# Mutations in a nanobody designed against Cas2

The target is the CRISPR-associated endoribonuclease Cas2 from Thermodesulfobacteriota.

Target sequence: MSELWVITYDISNDKARREVADCLKNYGQRVQYSIFECHISRTELTRLRSEIVSRIEKDDSVRYYFVCKWCEQKIGRQGRGKLTADPDFFRL

Starting nanobody, numbered sequentially rather than by an antibody scheme: QVQLVESGGGLVQAGGSLRLSCAASGFTFPIEAERWYRQAPGKEREWVAAIDVRYGFTYYADSVKGRFTISRDNAKNTVYLQMNSLKPEDTAVYYCNVLVSIGVGGYDSYWGQGTQVTVSA

Predicted complex (target, then binder):
Amino acid sequence: MSELWVITYDISNDKARREVADCLKNYGQRVQYSIFECHISRTELTRLRSEIVSRIEKDDSVRYYFVCKWCEQKIGRQGRGKLTADPDFFRL
Amino acid sequence: QVQLVESGGGLVQAGGSLRLSCAASGFTFPIEAERWYRQAPGKEREWVAAIDVRYGFTYYADSVKGRFTISRDNAKNTVYLQMNSLKPEDTAVYYCNVLVSIGVGGYDSYWGQGTQVTVSA
């Protein structure tokens, strides 16, 4: 069963950062410089986390935010994009 | 105190094999991944292989796929790199690296001293 995961990262080394981004492109769509939205299963998430951990270094961080299907409809967006909705500036 | 002790490097003819070992001790945090890197003279350090400690998944750089195998002995906290069908291009100092989790979203890593691998034609 596929679920939305928002994955953010702070990776200092340029090569490692590119490799993590390239890995994430196989699972989802880049929506900001260091933010991907991935509709993936738990099995795919397990593999993705393992692949990222294999490449990250000291002081790097990666965060995995689960977004339930109900909550997904409430994501606010502003600026250029395919689905522009009313901004929810007081709710993130 | 954390220690990484590497061994197994040396001189070998092309087509030969070597097995590198990296014994890890003194860690107070869970080990997340163990990796091998290499650095040839005048080149940047290059990732070679990794093993995910939790799930056992292994990963390899394209240049070594099918020739190198990373494995881990959990009881000894020792990671191995079996290097087969060695080529002169594999000549480098090989470094063991251990990544540990130090809290929510935080990591620290440790490097071995390096072991020289030389592959002659």
């Amino acid at each position: 069963m596929s679920e939305l995961w928002v994955i953010t990262y702070d990776i200092s080394n340029d090569k490692a950062r590119r490799e993590v981004a390239d890995c994430l492109k196989n699972y989802g769509q880049r929506v900001q410089y260091s933010i991907f939205e991935c509709h993936i299963s738990r099995t795919e998430l397990t593999r993705l986390r393992s692949e990222i951990v294999s490449r990250i270094e000291k002081d790097d961080s990666v965060r995995y935010y689960f977004v339930c299907k109900w909550c997904e409809q409430k994501i606010g967006r502003q600026g250029r994009g395919k689905l522009t909705a009313d901004p929810d500036f007081f709710r993130l | 105190q954390v220690q990484l002790v590497e061994s197994g490097g040396g001189l070998v003819q092309a087509g030969g094999s070597l097995r590198l070992s990296c014994a890890a001790s003194g860690f107070t945090f869970p080990i997340e991944a163990e990796r091998w890197y290499r650095q040839a003279p005048g080149k940047e350090r290059e990732w070679v292989a990794a093993i995910d400690v939790r799930y056992g998944f292994t990963y390899y750089a394209d240049s070594v796929k099918g020739r190198f195998t990373i494995s881990r002995d959990n009881a000894k906290n020792t990671v191995y790199l079996q290097m087969n069908s060695l080529k002169p291009e594999d000549t480098a100092v090989y470094y063991c690296n251990v990544l540990v989790s130090i809290g929510v979203g935080g990591y620290d890593s440790y490097w071995g001293q390096g072991t020289q691998v030389t592959v002659s034609a």

All structures and binding effects described here come from a predictive model, and none has been measured in the laboratory.

1. D52->Y + Y107->W makes predicted binding about the same as that of the starting design, the initial baseline. In CDR2, Y52 gives up the aspartate's hydrogen bond to target S50 and lies against target S50 and V53. In CDR3, W107 meets target I56 as the tyrosine does. Binder R35 and Y59 lose hydrogen bonds to the backbone of target S54 and E51, respectively, so added packing may offset lost polar contacts. Neither mutation is kept.

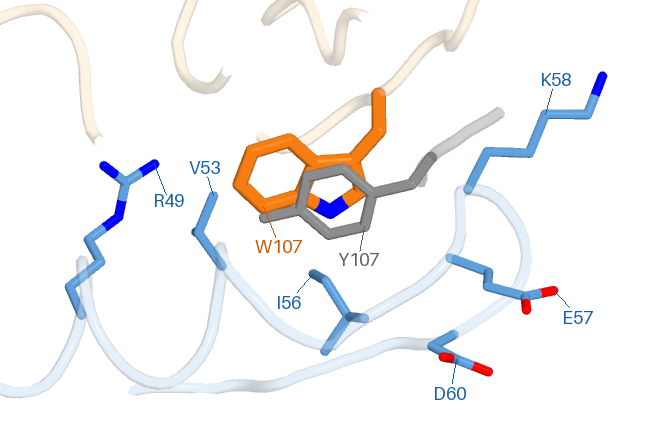
Y107->W near target V53, I56 and K58, with the old side chain gray, the new one orange and target residues blue. Here and below, any dashes link polar atoms that lie close in one sampled model; the text goes by what most predictions agree on, which may be fewer bonds.

2. The binder with L99->M + Y107->L is predicted to outbind the baseline. Both CDR3 positions originally rest against target I56. The flexible M99 now reaches target E57, the smaller L107 meets the hydrophobic target V53, and binder R35 gains packing against target S54. Spreading the contacts may help, although neither mutation can be credited alone. Both enter the baseline.

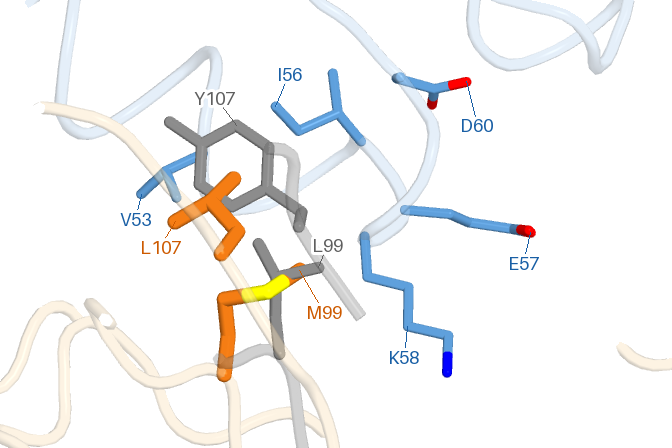
L99->M + Y107->L near target V53, I56 and E57.

3. The Y55->S + S109->Q candidate shows far poorer predicted binding and is dropped. In the baseline, Y55 in CDR2 leans on target T46, while S109 in CDR3 only grazes target K58. The candidate cannot be placed reliably on the target. Loss of the aromatic contact is a plausible cause, but Q109 may also contribute.

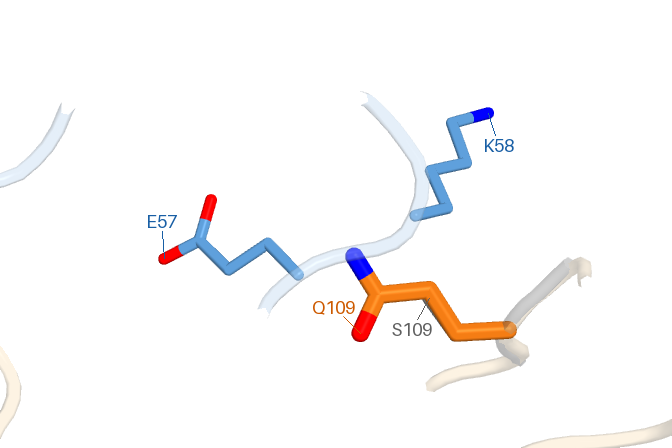
S109->Q overlaid on the baseline pose, near target E57 and K58.

4. With A33->Q, the binder is expected to bind the target better. The CDR1 alanine scarcely reaches target V53. Glutamine extends to the helix, hydrogen-bonding to the side chain of target S50 and the backbone of target S50 and S54, and fitting against target V53 and S54. Its amide appears well suited to this serine-bearing surface, even though binder L107 loses its packing against target V53. Q33 is carried forward.

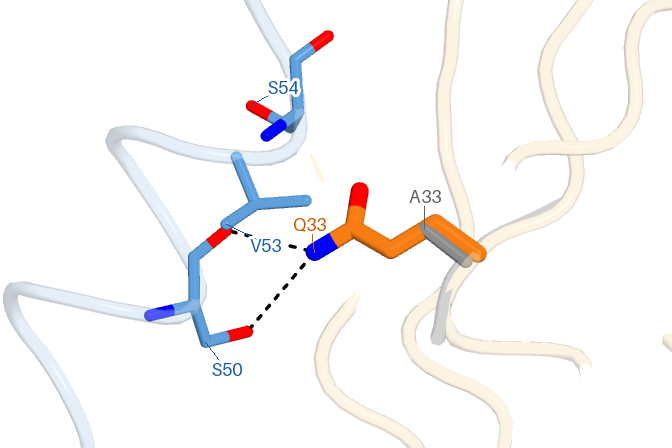
A33->Q beside target S50, V53 and S54.

5. Y59->T makes predicted binding weaker. Y59 in CDR2 lies across target S50, E51 and S54, with hydrogen bonds to the S50 side chain and the E51 backbone. Threonine retains contact with target E51 and bonds to target S54, but no longer reaches target S50. New packing by binder W47 and F57 apparently does not compensate, and Y59 stays.

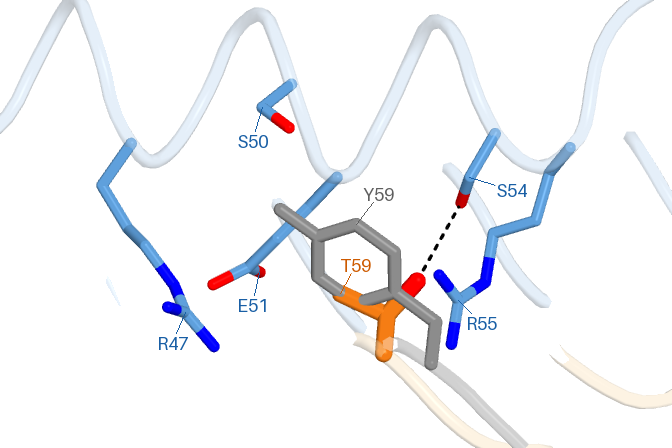
Y59->T beside target S50, E51 and S54.

6. The binder with E32->N + L107->Y roughly matches the baseline in predicted binding. Position 32 in CDR1 only brushes target V53 with either side chain. Y107 settles against target V53 and K58, where leucine makes only marginal contact with the target. The added packing brings no net gain in this pair, and the baseline is unchanged.

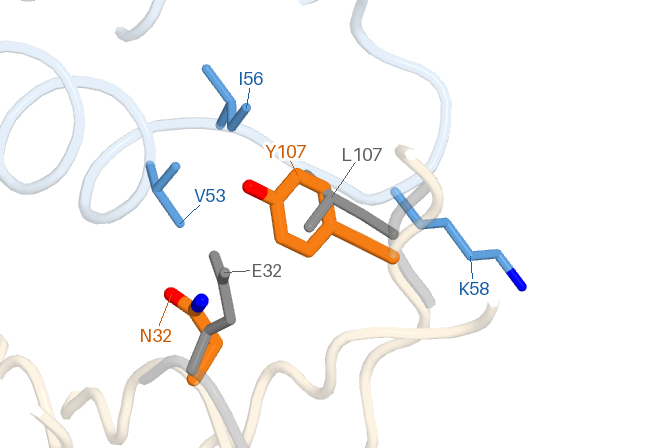
E32->N + L107->Y near target V53, I56 and K58.

7. The R35->K + Y59->R candidate shows much poorer computed binding and is discarded. In CDR1, K35 preserves the arginine's hydrogen bonds to the backbone of target V53, S54 and I56, but loses its salt bridge to target E57. Binder Y37 also loses a hydrogen bond to that glutamate. R59 gives up the tyrosine's hydrogen bonds and brings positive charge close to target R47 and R55. Repulsion and lost bonds may both contribute.

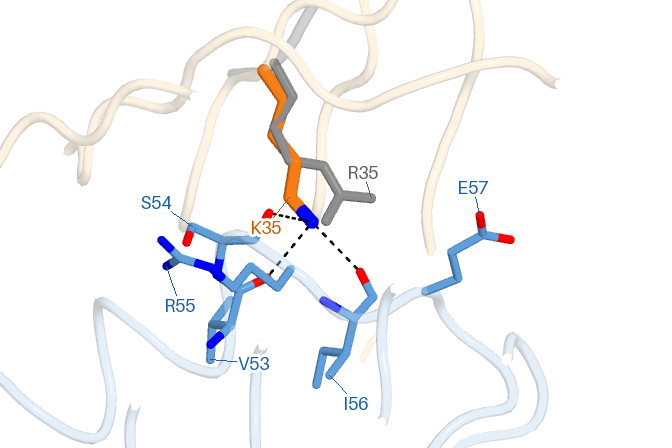
R35->K near target V53, S54, I56 and E57.

8. If D108->E is made, the binder is predicted to bind far worse. D108 in CDR3 forms a salt bridge with target K58, and the glutamate candidate yields no dependable complex. Because the charge is preserved, the result suggests that side-chain length and geometry matter here. D108 is retained.

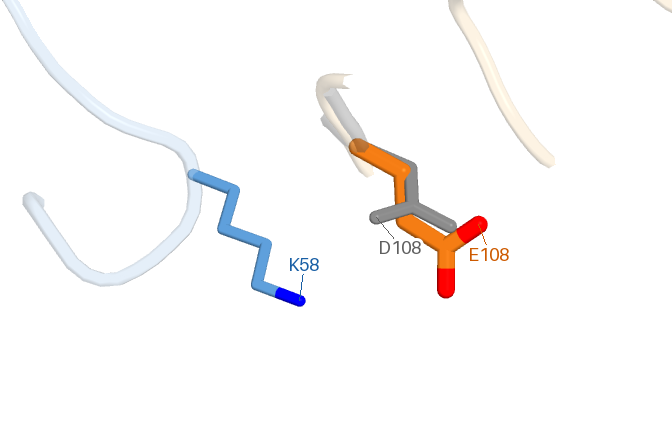
D108->E overlaid on the baseline pose, beside target K58.

9. R35->S makes modelled binding far weaker and is not kept. Arginine reaches the target backbone where the helix gives way to a loop, and pairs with target E57. Serine makes only a glancing contact with target S50, and the binder adopts a different pose. This suggests that the long hydrogen-bond donor helps to set the binder's orientation.

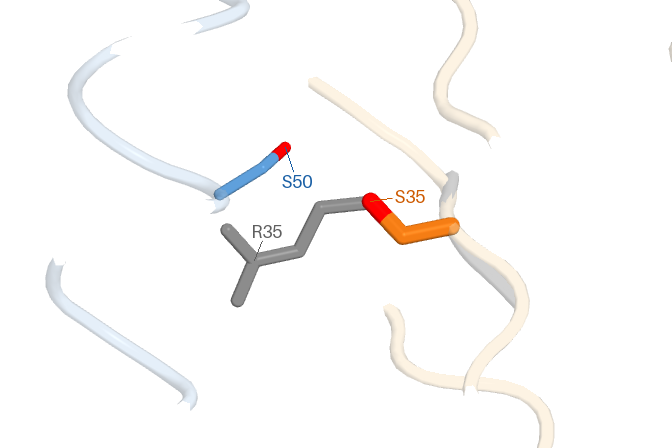
R35->S near target S50, with the baseline binder overlaid on the candidate's pose.

10. The binder with F57->Y + Y59->P is predicted to underperform the baseline by a wide margin. F57 in CDR2 normally sits against target R47 and S50, but this candidate's placement is too uncertain to assign contacts. Proline removes the ring and hydroxyl of binder Y59 and may distort the strand, making it the likelier cause, although the mutations are not separated. Neither is adopted.

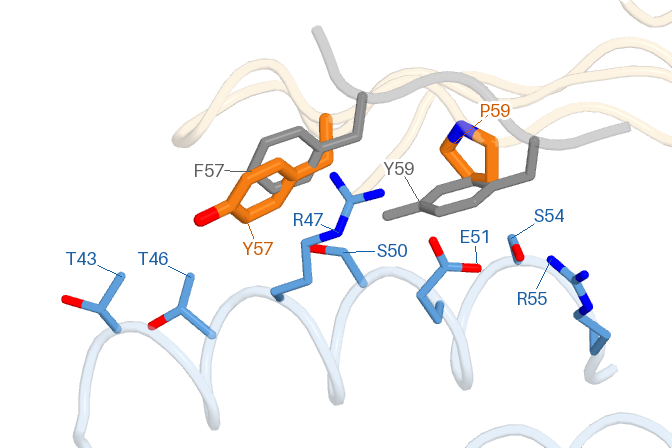
F57->Y + Y59->P near target R47, S50, E51 and S54.

11. The Y59->A candidate shows far poorer predicted binding, and the baseline stands. No reliable bound arrangement emerges. A methyl group cannot supply the tyrosine's hydrogen bonds or its coverage of target S50, E51 and S54, which probably accounts for the loss.

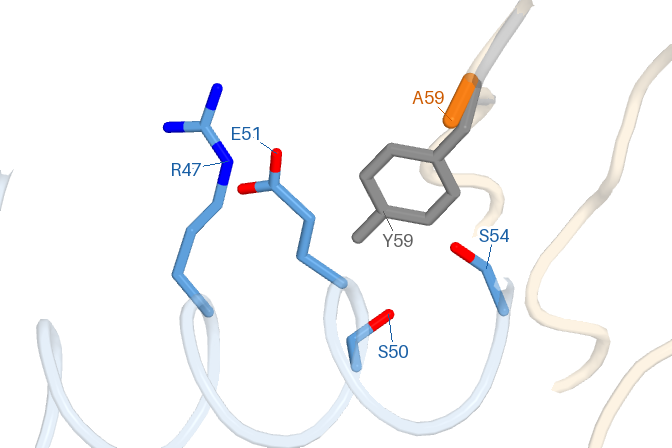
Y59->A overlaid on the baseline pose, near target S50, E51 and S54.

12. With R35->A, the binder is expected to bind much worse. Its position on the target is unresolved, and the alanine side chain has no donor for the backbone of target V53, S54 and I56. Like the serine result, this points to an anchoring role for R35, which is kept.

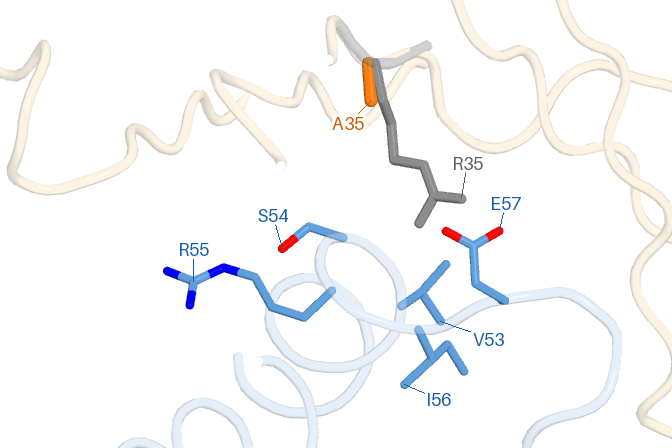
R35->A overlaid on the baseline pose, near target V53, S54 and I56.

13. Q33->I + D52->Q makes predicted binding far weaker and is rejected. Both original residues hydrogen-bond to target S50, and the candidate gives no trustworthy pose. Isoleucine cannot reproduce the amide's bonds, while a longer residue at binder position 52 may fit poorly. Their separate effects are unknown.

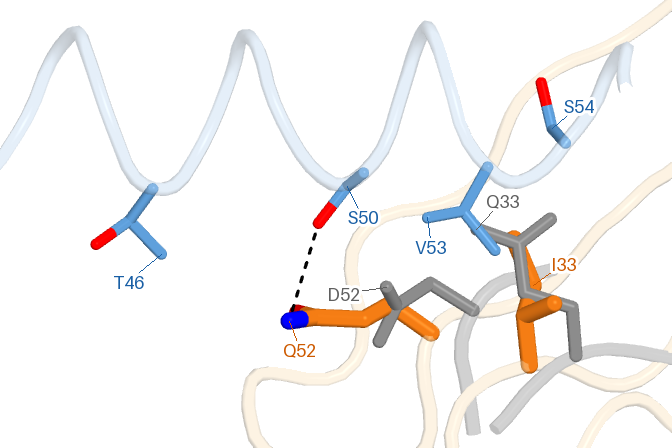
Q33->I + D52->Q near target S50, V53 and S54.

14. The binder with Y59->I falls far below the baseline in predicted binding. Isoleucine still contacts target S50 and E51, but without hydrogen bonds. Despite some new packing nearby, binder Q33 loses its bond to the target S50 side chain, binder W47 its bond to the target S54 backbone, and binder F57 its contact with target S50. Hydrophobic bulk alone seems unable to replace Y59, which remains.

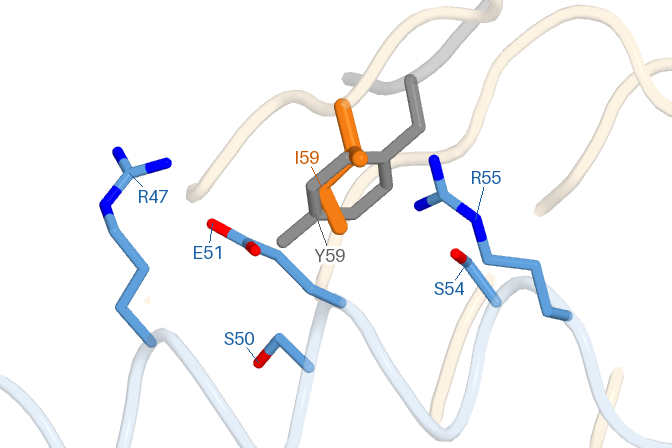
Y59->I beside target S50, E51 and S54.

15. The F57->W candidate shows better predicted binding and becomes the baseline. Tryptophan keeps the phenylalanine's contacts with target R47 and S50 and extends to target T46. The larger ring covers more of the helix, which plausibly outweighs the loss of the hydrogen bond from binder Y59 to the target E51 backbone.

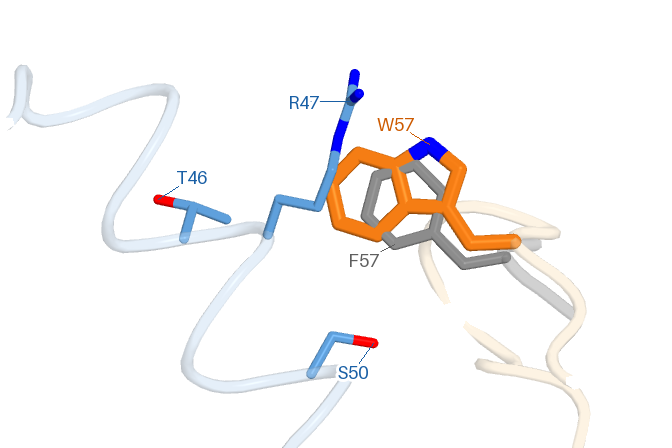
F57->W beside target T46, R47 and S50.

16. If R35->N + L107->E is made, the binder is predicted to bind far worse, so neither mutation is kept. The modelled complex is unreliable. Asparagine is probably too short to reproduce the arginine's bonds to the target backbone, in line with the serine and alanine results. Binder L107 only skims target I56 and K58, but a cost from placing charge there cannot be excluded.

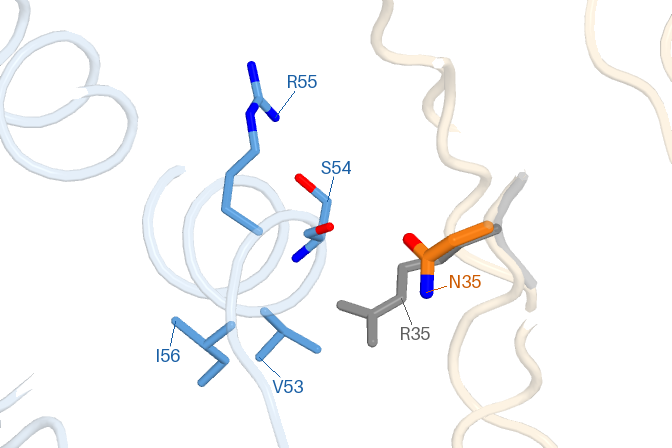
R35->N overlaid on the baseline pose, near target V53, S54 and I56.

17. D52->W makes computed binding much weaker and is dropped. Aspartate hydrogen-bonds to target S50, whereas the tryptophan candidate has no well-defined placement. Candidate 1 tolerates tyrosine here without that bond, so its loss is an incomplete explanation. The indole may be too large, especially with binder Q33 and W57 now present.

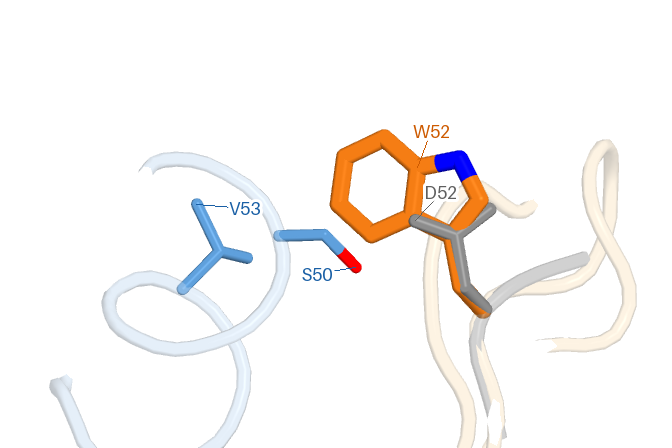
D52->W overlaid on the baseline pose, near target S50 and V53.

18. The binder with A50->L + Y55->S is predicted to underperform the baseline severely and is set aside. In the baseline, A50 in CDR2 fits against target S54 and binder Y55 against target T46. The candidate's own contacts are uncertain. Leucine may crowd the helix, and Y55->S also appears in the much weaker prediction for candidate 3, but neither mutation is tested alone.

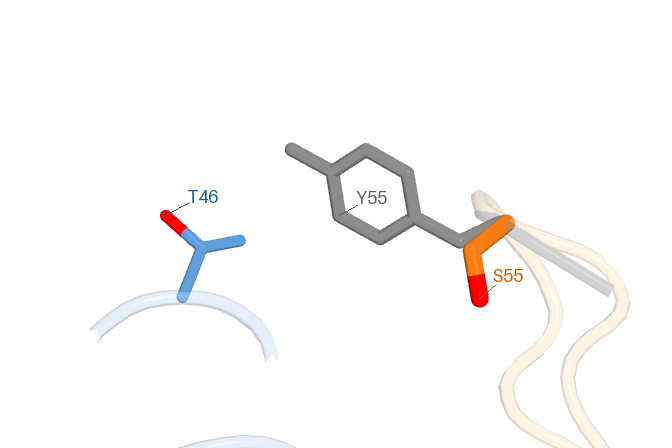
Y55->S overlaid on the baseline pose, beside target T46.

19. The D52->N + L107->Y candidate shows poorer predicted binding and is not adopted. N52 retains the hydrogen bond to target S50. Y107 replaces the leucine's marginal contacts with a hydrogen bond to target R49 and packing against target V53 and I56. These contacts do not explain the decline.

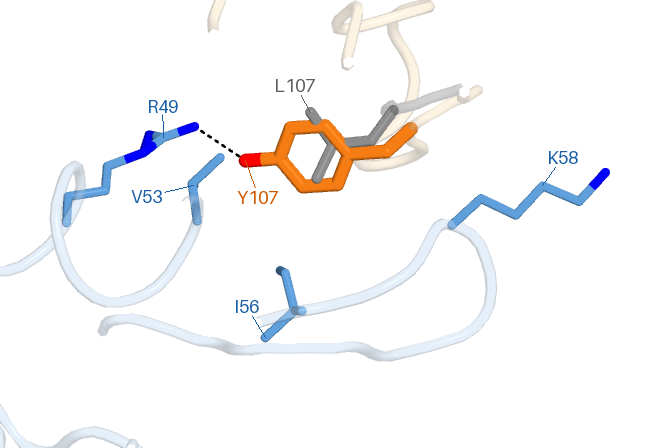
L107->Y near target R49, V53 and I56.

The best design overall is candidate 15, which carries A33->Q + F57->W + L99->M + Y107->L. Its predicted binding is far better than that of the starting design, and its interface is modelled with confidence.

Final sequence: QVQLVESGGGLVQAGGSLRLSCAASGFTFPIEQERWYRQAPGKEREWVAAIDVRYGWTYYADSVKGRFTISRDNAKNTVYLQMNSLKPEDTAVYYCNVMVSIGVGGLDSYWGQGTQVTVSA

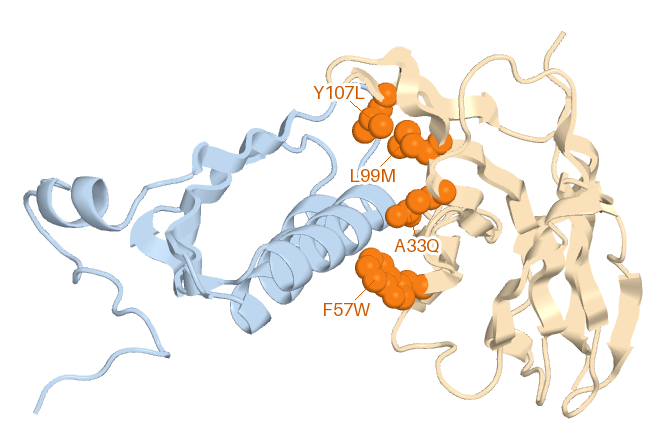
The whole final complex, with the target pale blue, the binder pale orange and side chains that differ from the start as orange spheres.

The predictions favor a binder that covers the target helix from T46 to R55 with aromatic rings and hydrogen-bonding groups. In CDR1, they favor glutamine at 33 to bond to target S50 and S54, and arginine at 35 to reach the backbone at the helix end. In CDR2, they favor tryptophan at 57 across target T46, R47 and S50, and tyrosine at 59 for both packing and hydrogen bonding. Binder A50, D52, Y55 and framework W47 complete this surface, although their individual roles are less certain.

At the adjoining target loop, the predictions favor aspartate over glutamate at binder position 108, opposite target K58. Binder M99 and L107 are favored as a pair, and extra contacts from tyrosine at 107 bring no gain in the combinations tried. The changes to avoid in the binder are shortening R35, replacing Y59 with a small or aliphatic residue, and placing tryptophan at 52. Paired mutations also argue, less firmly, against removing the Y55 ring or bringing positive charge near target R47 and R55.